The surface that the binder covers on this target, an anti-sigma factor from Actinomycetes (perhaps one domain of it), joins an acidic stretch of helix to a greasy patch built around a phenylalanine. Proteins of this class bind sigma factors and so restrain transcription. Every structure and every outcome described here is computed, read from predicted complexes and the scores of their interfaces; nothing has been measured.

Target sequence: MGDPQATNGDLVELSVPASSAYLAVLRTTSAGLGARLGLTLDDIEDLRIAVDEACAMLLPIAQANAHLNCRFQLHDDALEVIVSVAAARTELPARDSFAWTVLSALAGEVYSSIDNGRVTITLRKNRG
Starting binder, 63 residues: PPARFFDQFGVDFDDDVLNTAERLIQDLLAVADSLSPEELKRRIRELYRQYSRLAQDFIARNQ

Predicted starting complex, target first:
């Protein structure tokens, strides 16, 4: 029985400059971890789109020279992706926007929070 | 908005590309509420594939 291992999933953390030039690193990591979790190719494509959209929401509000911090928490049945940035302003698109529609559809569970000038978007992609 | 997707290519796309991309979003939004969760996901994947084709076609025409 694997219950203790089920609750102690691995954590991978990356810090990249908050720039579109580095989003490929996050996409590649997301795909690799999705494959490790056993996501289908369609689910991996969905995850990559969701990660891109979450980062696209954060890049315009990032402070100068900020880094995107991305934490990938593996669970038995899901990949949780937590993307954050030190923000110059904290306004995100309206919750009925296309961006949030995409995130909710592709990731299933999506949350945002603001704490001490740091804006975080959390995605949870369940295995299938 | 479509402009964020197109930033990744490092190319200045014209209004025809961006307006087409916006129309594709609006076409999807017009039916999104009537789609099952699985069909909505499939349509979003296809939209992003259409965006990629649109970008690559523009780049090819302008080389």
């Amino acid at each position: 029985m694997g219950d203790p291992q089920a609750t102690n999933g691995d954590l991978v953390e990356l810090s990249v400059p908050a720039s579109s030039a580095y989003l490929a690193v996050l996409r590649t990591t997301s795909a690799g971890l999705g494959a490790r979790l056993g996501l289908t190719l369609d689910d991996i494509e969905d995850l990559r789109i969701a990660v891109d959209e979450a980062c696209a929401m954060l890049l315009p509000i990032a402070q100068a020279n900020a880094h995107l911090n991305c934490r990938f928490q593996l669970h038995d049945d899901a990949l949780e992706v937590i993307v954050s940035v030190a923000a110059a302003r904290t306004e995100l698109p309206a919750r009925d926007s296309f961006a949030w529609t995409v995130l909710s559809a592709l990731a299933g569970e999506v949350y945002s929070s603001i704490d001490n000038g740091r804006v975080t978007i959390t995605l949870r992609k369940n295995r299938g | 908005p479509p402009a964020r997707f197109f930033d990744q290519f490092g190319v200045d796309f014209d209004d025809d590309v961006l307006n087409t991309a916006e129309r594709l979003i609006q076409d999807l939004l017009a039916v999104a509420d009537s789609l099952s969760p699985e069909e909505l996901k499939r349509r979003i994947r296809e939209l992003y594939r259409q965006y990629s084709r649109l970008a690559q076609d523009f780049i090819a025409r302008n080389q």

The binder is a three-helix miniprotein. Its helix 3 runs along the target's acidic D42, E45 and D46, where R45 forms salt bridges with D42 and D46 and R49 pairs with E45. On the same helix, Y48 packs on I49 and hydrogen-bonds to E53, while L40, K41 and I44 cover the target's V102, A105 and L106. I25 and L29 of helix 2 join L47 on the target's F98, and R4 of helix 1 rests on A56 and P60. This is the first incumbent, the design that each edit must beat.

The first round tries R4Q on helix 1 with L47M on helix 3. For binding to the target, R4Q/L47M is predicted to be neutral, and the incumbent stays. Q4 keeps the contact with A56 but loses P60, while M47 still covers F98. Methionine is hydrophobic like leucine, which may be why F98 accepts either.

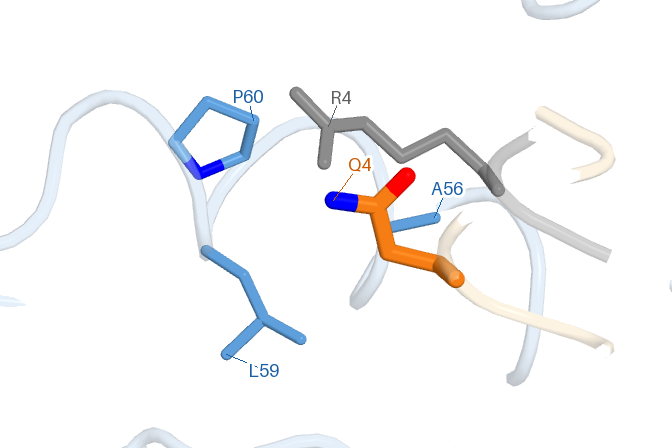
Binder edit R4Q, shown with target residues A56, L59 and P60; the old side chain is gray, the new one orange and the target blue. Dashes in these pictures mark polar contacts in a single prediction; the description keeps to bonds found in a majority of the models.

The next round pairs I25M on helix 2 with L40N at the start of helix 3. Predicted outcome for I25M/L40N: no change in affinity, so neither is kept. M25 packs on F98 as I25 did. N40 all but loses A105, yet the unchanged L29 picks up T101, which perhaps offsets the loss.

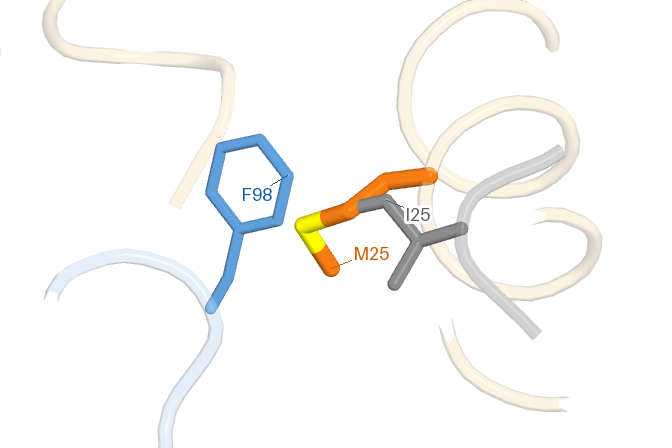
Binder edit I25M beside the target's F98.

R4Q now returns, this time with K41R on helix 3. Binding verdict for R4Q/K41R in the binder: improved, by prediction, and the pair becomes the incumbent. Q4 here touches both A56 and P60, as R4 did. R41 packs on A105 and L106 just as K41 did, but no longer sits close to the target's K125, so eased repulsion between like charges may contribute. The two edits are not separated, though R4Q brought no gain beside L47M.

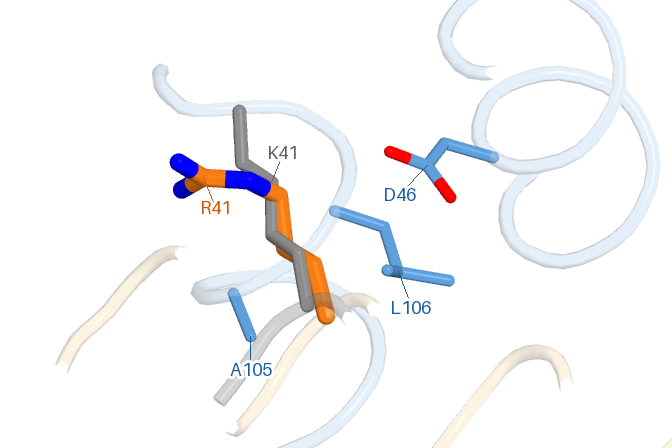
Binder edit K41R, shown with target residues D46, A105 and L106.

The following round tests D7L on helix 1 and L28V on helix 2. Swapped into the incumbent, the D7L/L28V change is not predicted to alter binding, and it is dropped. Residue 7 holds the target's S20 through its own backbone, a bond that persists when the side chain changes, which may explain the tolerance. L28 only grazes F98, and V28 makes no steady contact.

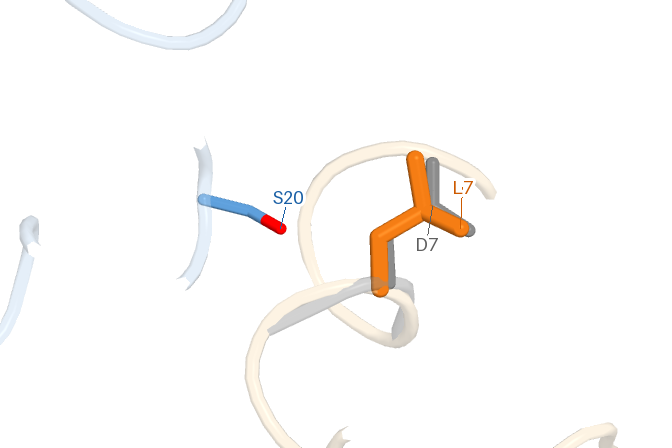
Binder edit D7L beside the target's S20.

Helix 1 and helix 3 change together in Q8M/I44V. This pair is predicted to weaken binding to the target, by a large margin, and the incumbent stands. M8 gives up a hydrogen bond to R27 and packs on L23 instead. V44 still covers V102 and L106 and even adds I49. These contacts do not account for so large a drop.

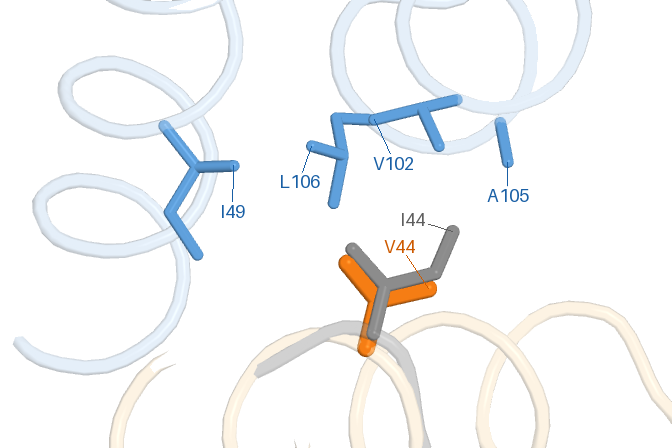
Binder edit I44V, shown with target residues I49, V102, A105 and L106.

Another round alters position 8 again, with Q8G, and adds Y48M on helix 3. For binding to the target, Q8G/Y48M is predicted to be plainly detrimental, and it is not kept. G8 loses the bond to R27 and only brushes S20. M48 still packs on I49 but drops the hydrogen bond to E53. Neither new side chain has a polar group to restore what is lost, a likely part of the cost.

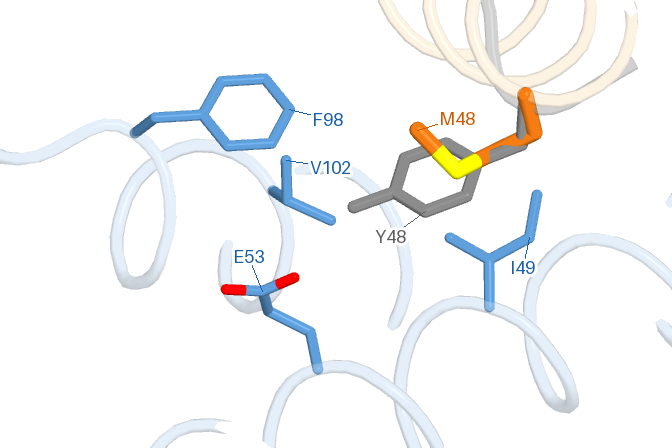
Binder edit Y48M, shown with target residues I49, E53, F98 and V102.

Four edits come next: L29Y on helix 2, with R41E, I44V and Y48D on helix 3. Predicted outcome for L29Y/R41E/I44V/Y48D: a large loss of affinity, so the incumbent remains. The model no longer places the binder reliably, and the new contacts cannot be read. The old ones were L29 on F98, R41 on A105 and L106, I44 on V102 and L106, and Y48 on I49 and E53. Y48D sets an acid where the tyrosine met acidic E53, so repulsion is one plausible contributor.

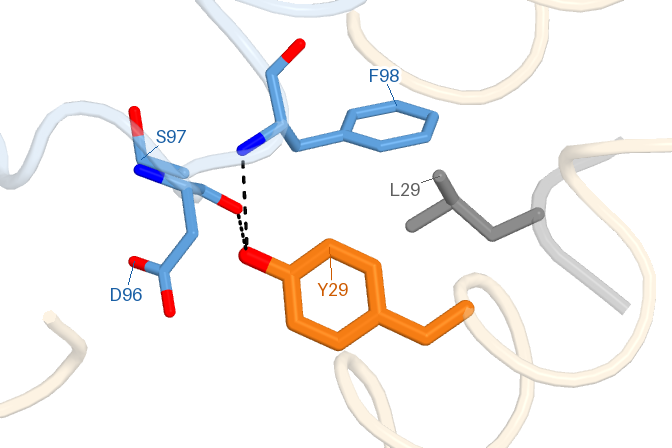
Binder edit L29Y, shown with target residues D96, S97 and F98.

F5Q on helix 1 is then joined to R45N on helix 3. Binding verdict for F5Q/R45N in the binder: worsened, by prediction, and the pair is set aside. Q5 gains a hydrogen bond to E53, where F5 had only grazed D52. N45 keeps a hydrogen bond to D46 but loses both salt bridges, and R41's new salt bridge with D46 does not rescue the design. Asparagine has no charge to offer the acidic patch, which probably matters.

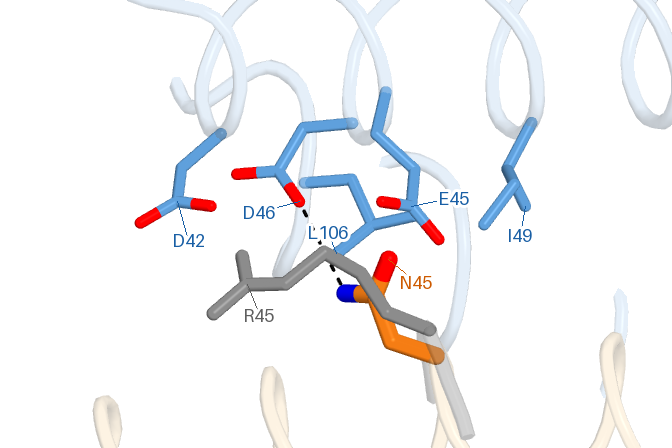
Binder edit R45N, shown with target residues D42, E45, D46, I49 and L106.

The same patch is tested by R45Q and R49V, both on helix 3. Swapped into the incumbent, the R45Q/R49V change is predicted to impair binding badly, and it goes no further. Q45 still hydrogen-bonds to D42 and D46 and packs on E45, but V49 has no steady contact where R49 paired with E45. Two positive charges facing three acids are gone, a reasonable explanation for the fall.

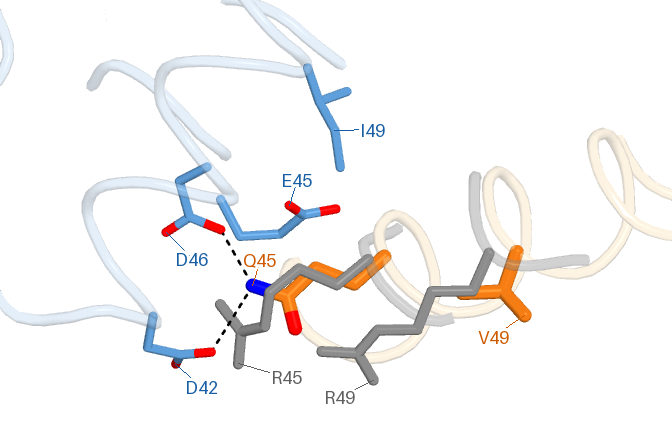
Binder edits R45Q and R49V, shown with target residues D42, E45, D46 and I49.

A broader round combines P1S at the binder's loose start, D7L on helix 1, L29M on helix 2 and Y51R on helix 3. P1S/D7L/L29M/Y51R is predicted to strengthen binding to the target, and all four edits enter the incumbent. L7 now packs on S20, A56 and L59, M29 reaches T101 as well as F98, and R51 forms a salt bridge with D52, where Y51 had no steady contact. S1 touches nothing. Among unchanged residues, F5 and Y48 now pack on F98, and Q4 hydrogen-bonds to the backbone of A56. The added charge pairing and hydrophobic cover may both help, but the credit cannot be divided; D7L beside L28V had brought nothing.

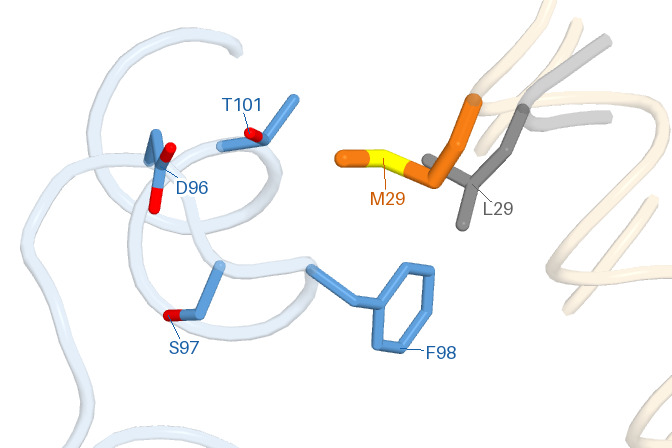
Binder edit L29M, shown with target residues D96, S97, F98 and T101.

Next come Q4R and F5K on helix 1, I25V on helix 2 and R45I on helix 3. For binding to the target, Q4R/F5K/I25V/R45I is predicted to be detrimental, and the incumbent holds. R4 and K5 lose their steady contacts, including F5's with F98, while V25 keeps F98. I45 packs on E45 and L106 but cannot form salt bridges with D42 and D46. R41 gains one with D46, though L7 leaves A56 and Q8 leaves R27. Losing charge at position 45 is a likely contributor, as with asparagine and glutamine there.

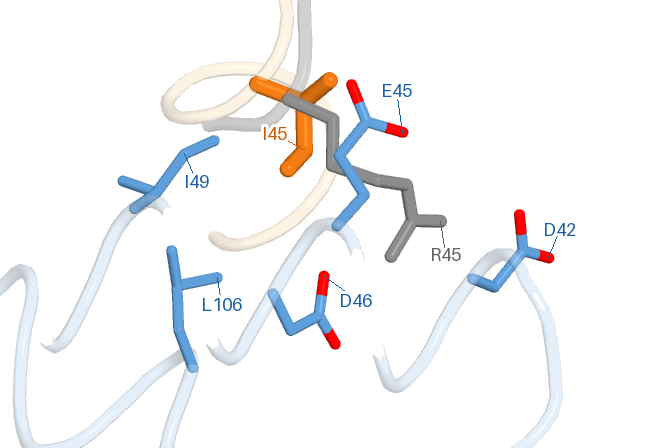
Binder edit R45I, shown with target residues D42, E45, D46, I49 and L106.

F5Q returns, now with I44R on helix 3. Predicted outcome for F5Q/I44R: a large loss of affinity, and the pair is rejected. The binder again has no dependable placement, so only the old contacts can be described: F5 on F98, and I44 on V102 and L106. A charged arginine is a poor match for that greasy pair, which may be part of the trouble.

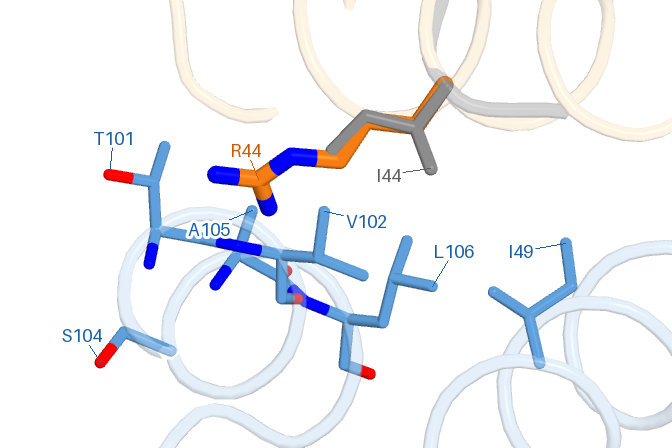
Binder edit I44R, laid onto the earlier design's pose, with target residues I49, T101, V102, S104, A105 and L106.

Q8P on helix 1 is tried with E46R on helix 3. Binding verdict for Q8P/E46R in the binder: steady, by prediction, so the incumbent is unchanged. P8 loses the bond to R27 and finds no steady contact, and position 46 touches nothing before or after. F5 moves from F98 to A56, P93 and A99, while Q4 and L7 leave A56. F5's new contacts perhaps balance the losses.

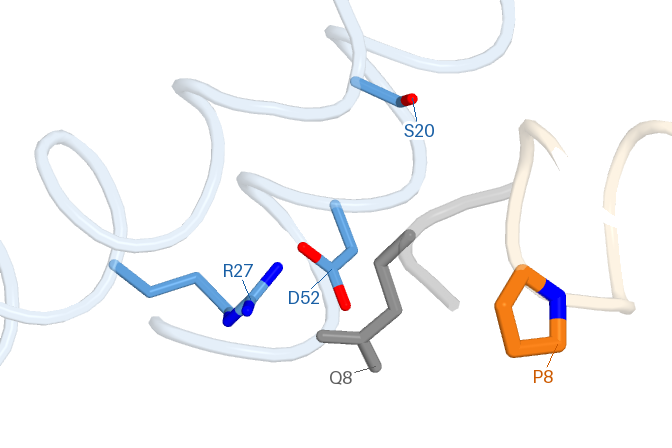
Binder edit Q8P, shown with target residues S20, R27 and D52.

Another four-part round joins Q4E, F5W and Q8D on helix 1 to I44V on helix 3. Swapped into the incumbent, the Q4E/F5W/Q8D/I44V change is predicted to impair binding, and it is discarded. W5 still covers F98, and V44 still covers V102 and L106. E4 loses its hydrogen bond to A56, and L7 leaves that residue too. D8 forms a salt bridge with R27 but lies close to D52, whose like charge may undercut the benefit.

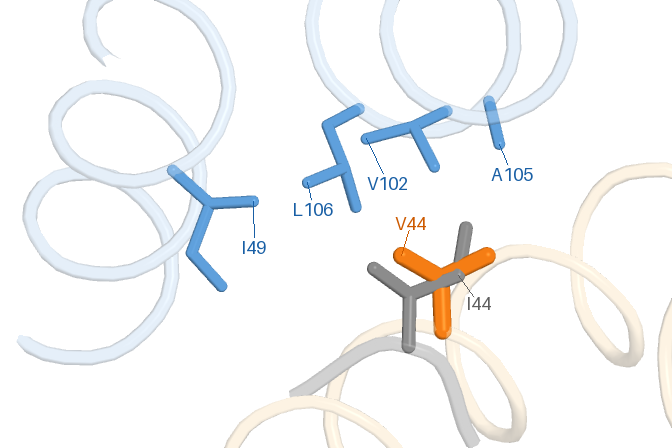
Binder edit I44V, shown with target residues I49, V102, A105 and L106.

Q8P comes back, paired with A3K, also on helix 1. A3K/Q8P is predicted to strengthen binding to the target, and both edits join the incumbent. P8 now packs on L23 and D52 in place of Q8's bond to R27, and L7 adds P60. K3, like A3, has no steady contact. The extra nonpolar packing on helix 1 may help, but Q8P beside E46R gave no gain, so proline alone cannot be credited.

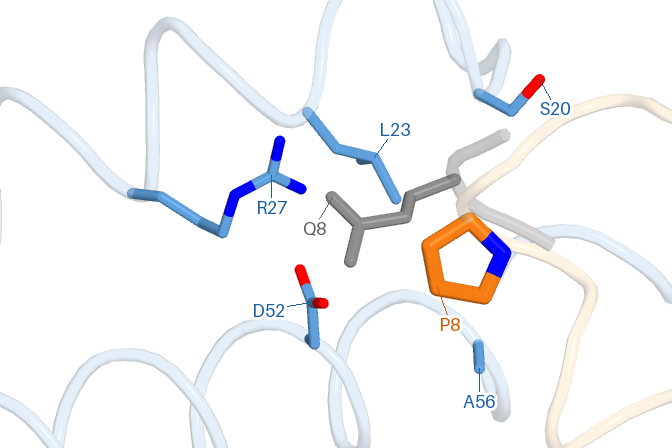
Binder edit Q8P, shown with target residues S20, L23, R27, D52 and A56.

L28I on helix 2 is then combined with L40M, R41L and R51N on helix 3. For binding to the target, L28I/L40M/R41L/R51N is predicted to be strongly detrimental, and none is carried forward. M40 trades A105 for T101, L41 keeps only L106, and N51 loses the salt bridge with D52. I28 has no steady contact, while R45 slips off E45 and Y48 off F98. Removing two positive charges near an acidic surface is a likely contributor.

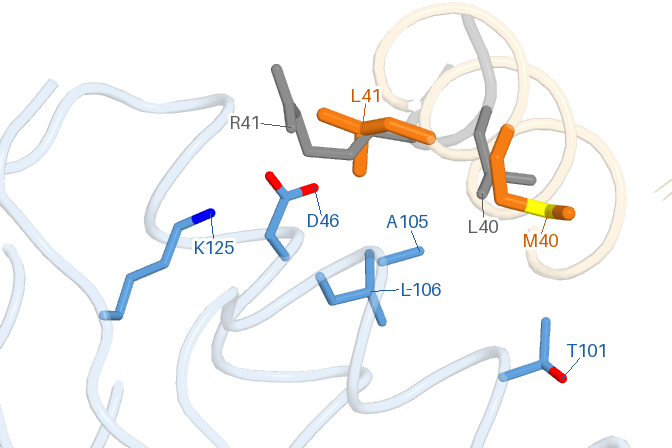
Binder edits R41L and L40M, shown with target residues D46, T101, A105, L106 and K125.

The best design is therefore the A3K/Q8P incumbent, which also carries P1S, R4Q, D7L, L29M, K41R and Y51R. It is predicted to be far better than the start, with a confidently modelled interface.

Final binder: SPKQFFLPFGVDFDDDVLNTAERLIQDLMAVADSLSPEELRRRIRELYRQRSRLAQDFIARNQ

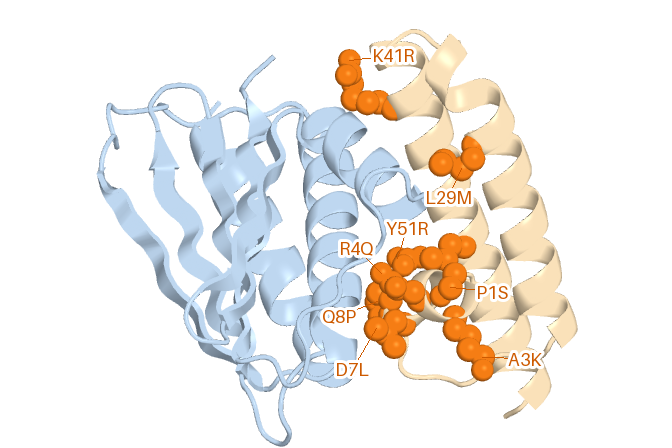
The whole final complex, with the target pale blue, the binder pale orange and the side chains that differ from the start as orange spheres.

What this target wants, as far as the predictions go, is positive charge on helix 3 facing its acids. They favor arginine at position 45, opposite D42 and D46: asparagine, glutamine and isoleucine all appear in weaker designs, though always with other edits. Arginine at 49, for E45, and at 51, for D52, fits the same pattern on thinner evidence. At 41 arginine looks the best choice, since glutamate and leucine both came in losing groups.

Around F98 the predictions favor hydrophobic side chains, with some freedom: methionine is accepted at 25, 29 and 47. Phenylalanine is the safest choice at 5, where glutamine, lysine and tryptophan all sat in losing combinations. Isoleucine at 44 suits V102 and L106; valine accompanied losses there even with its contacts intact, for reasons the contacts do not show. Tyrosine at 48 offers both hydrophobic cover and a hydrogen bond to E53. On helix 1, leucine at 7 and proline at 8 suit the ground around A56, L59, P60 and L23, though each was neutral in one setting and part of a gain in another.

The things to avoid are acids facing the target's acids, charge buried against V102 and L106, and the loss of helix 3's arginines.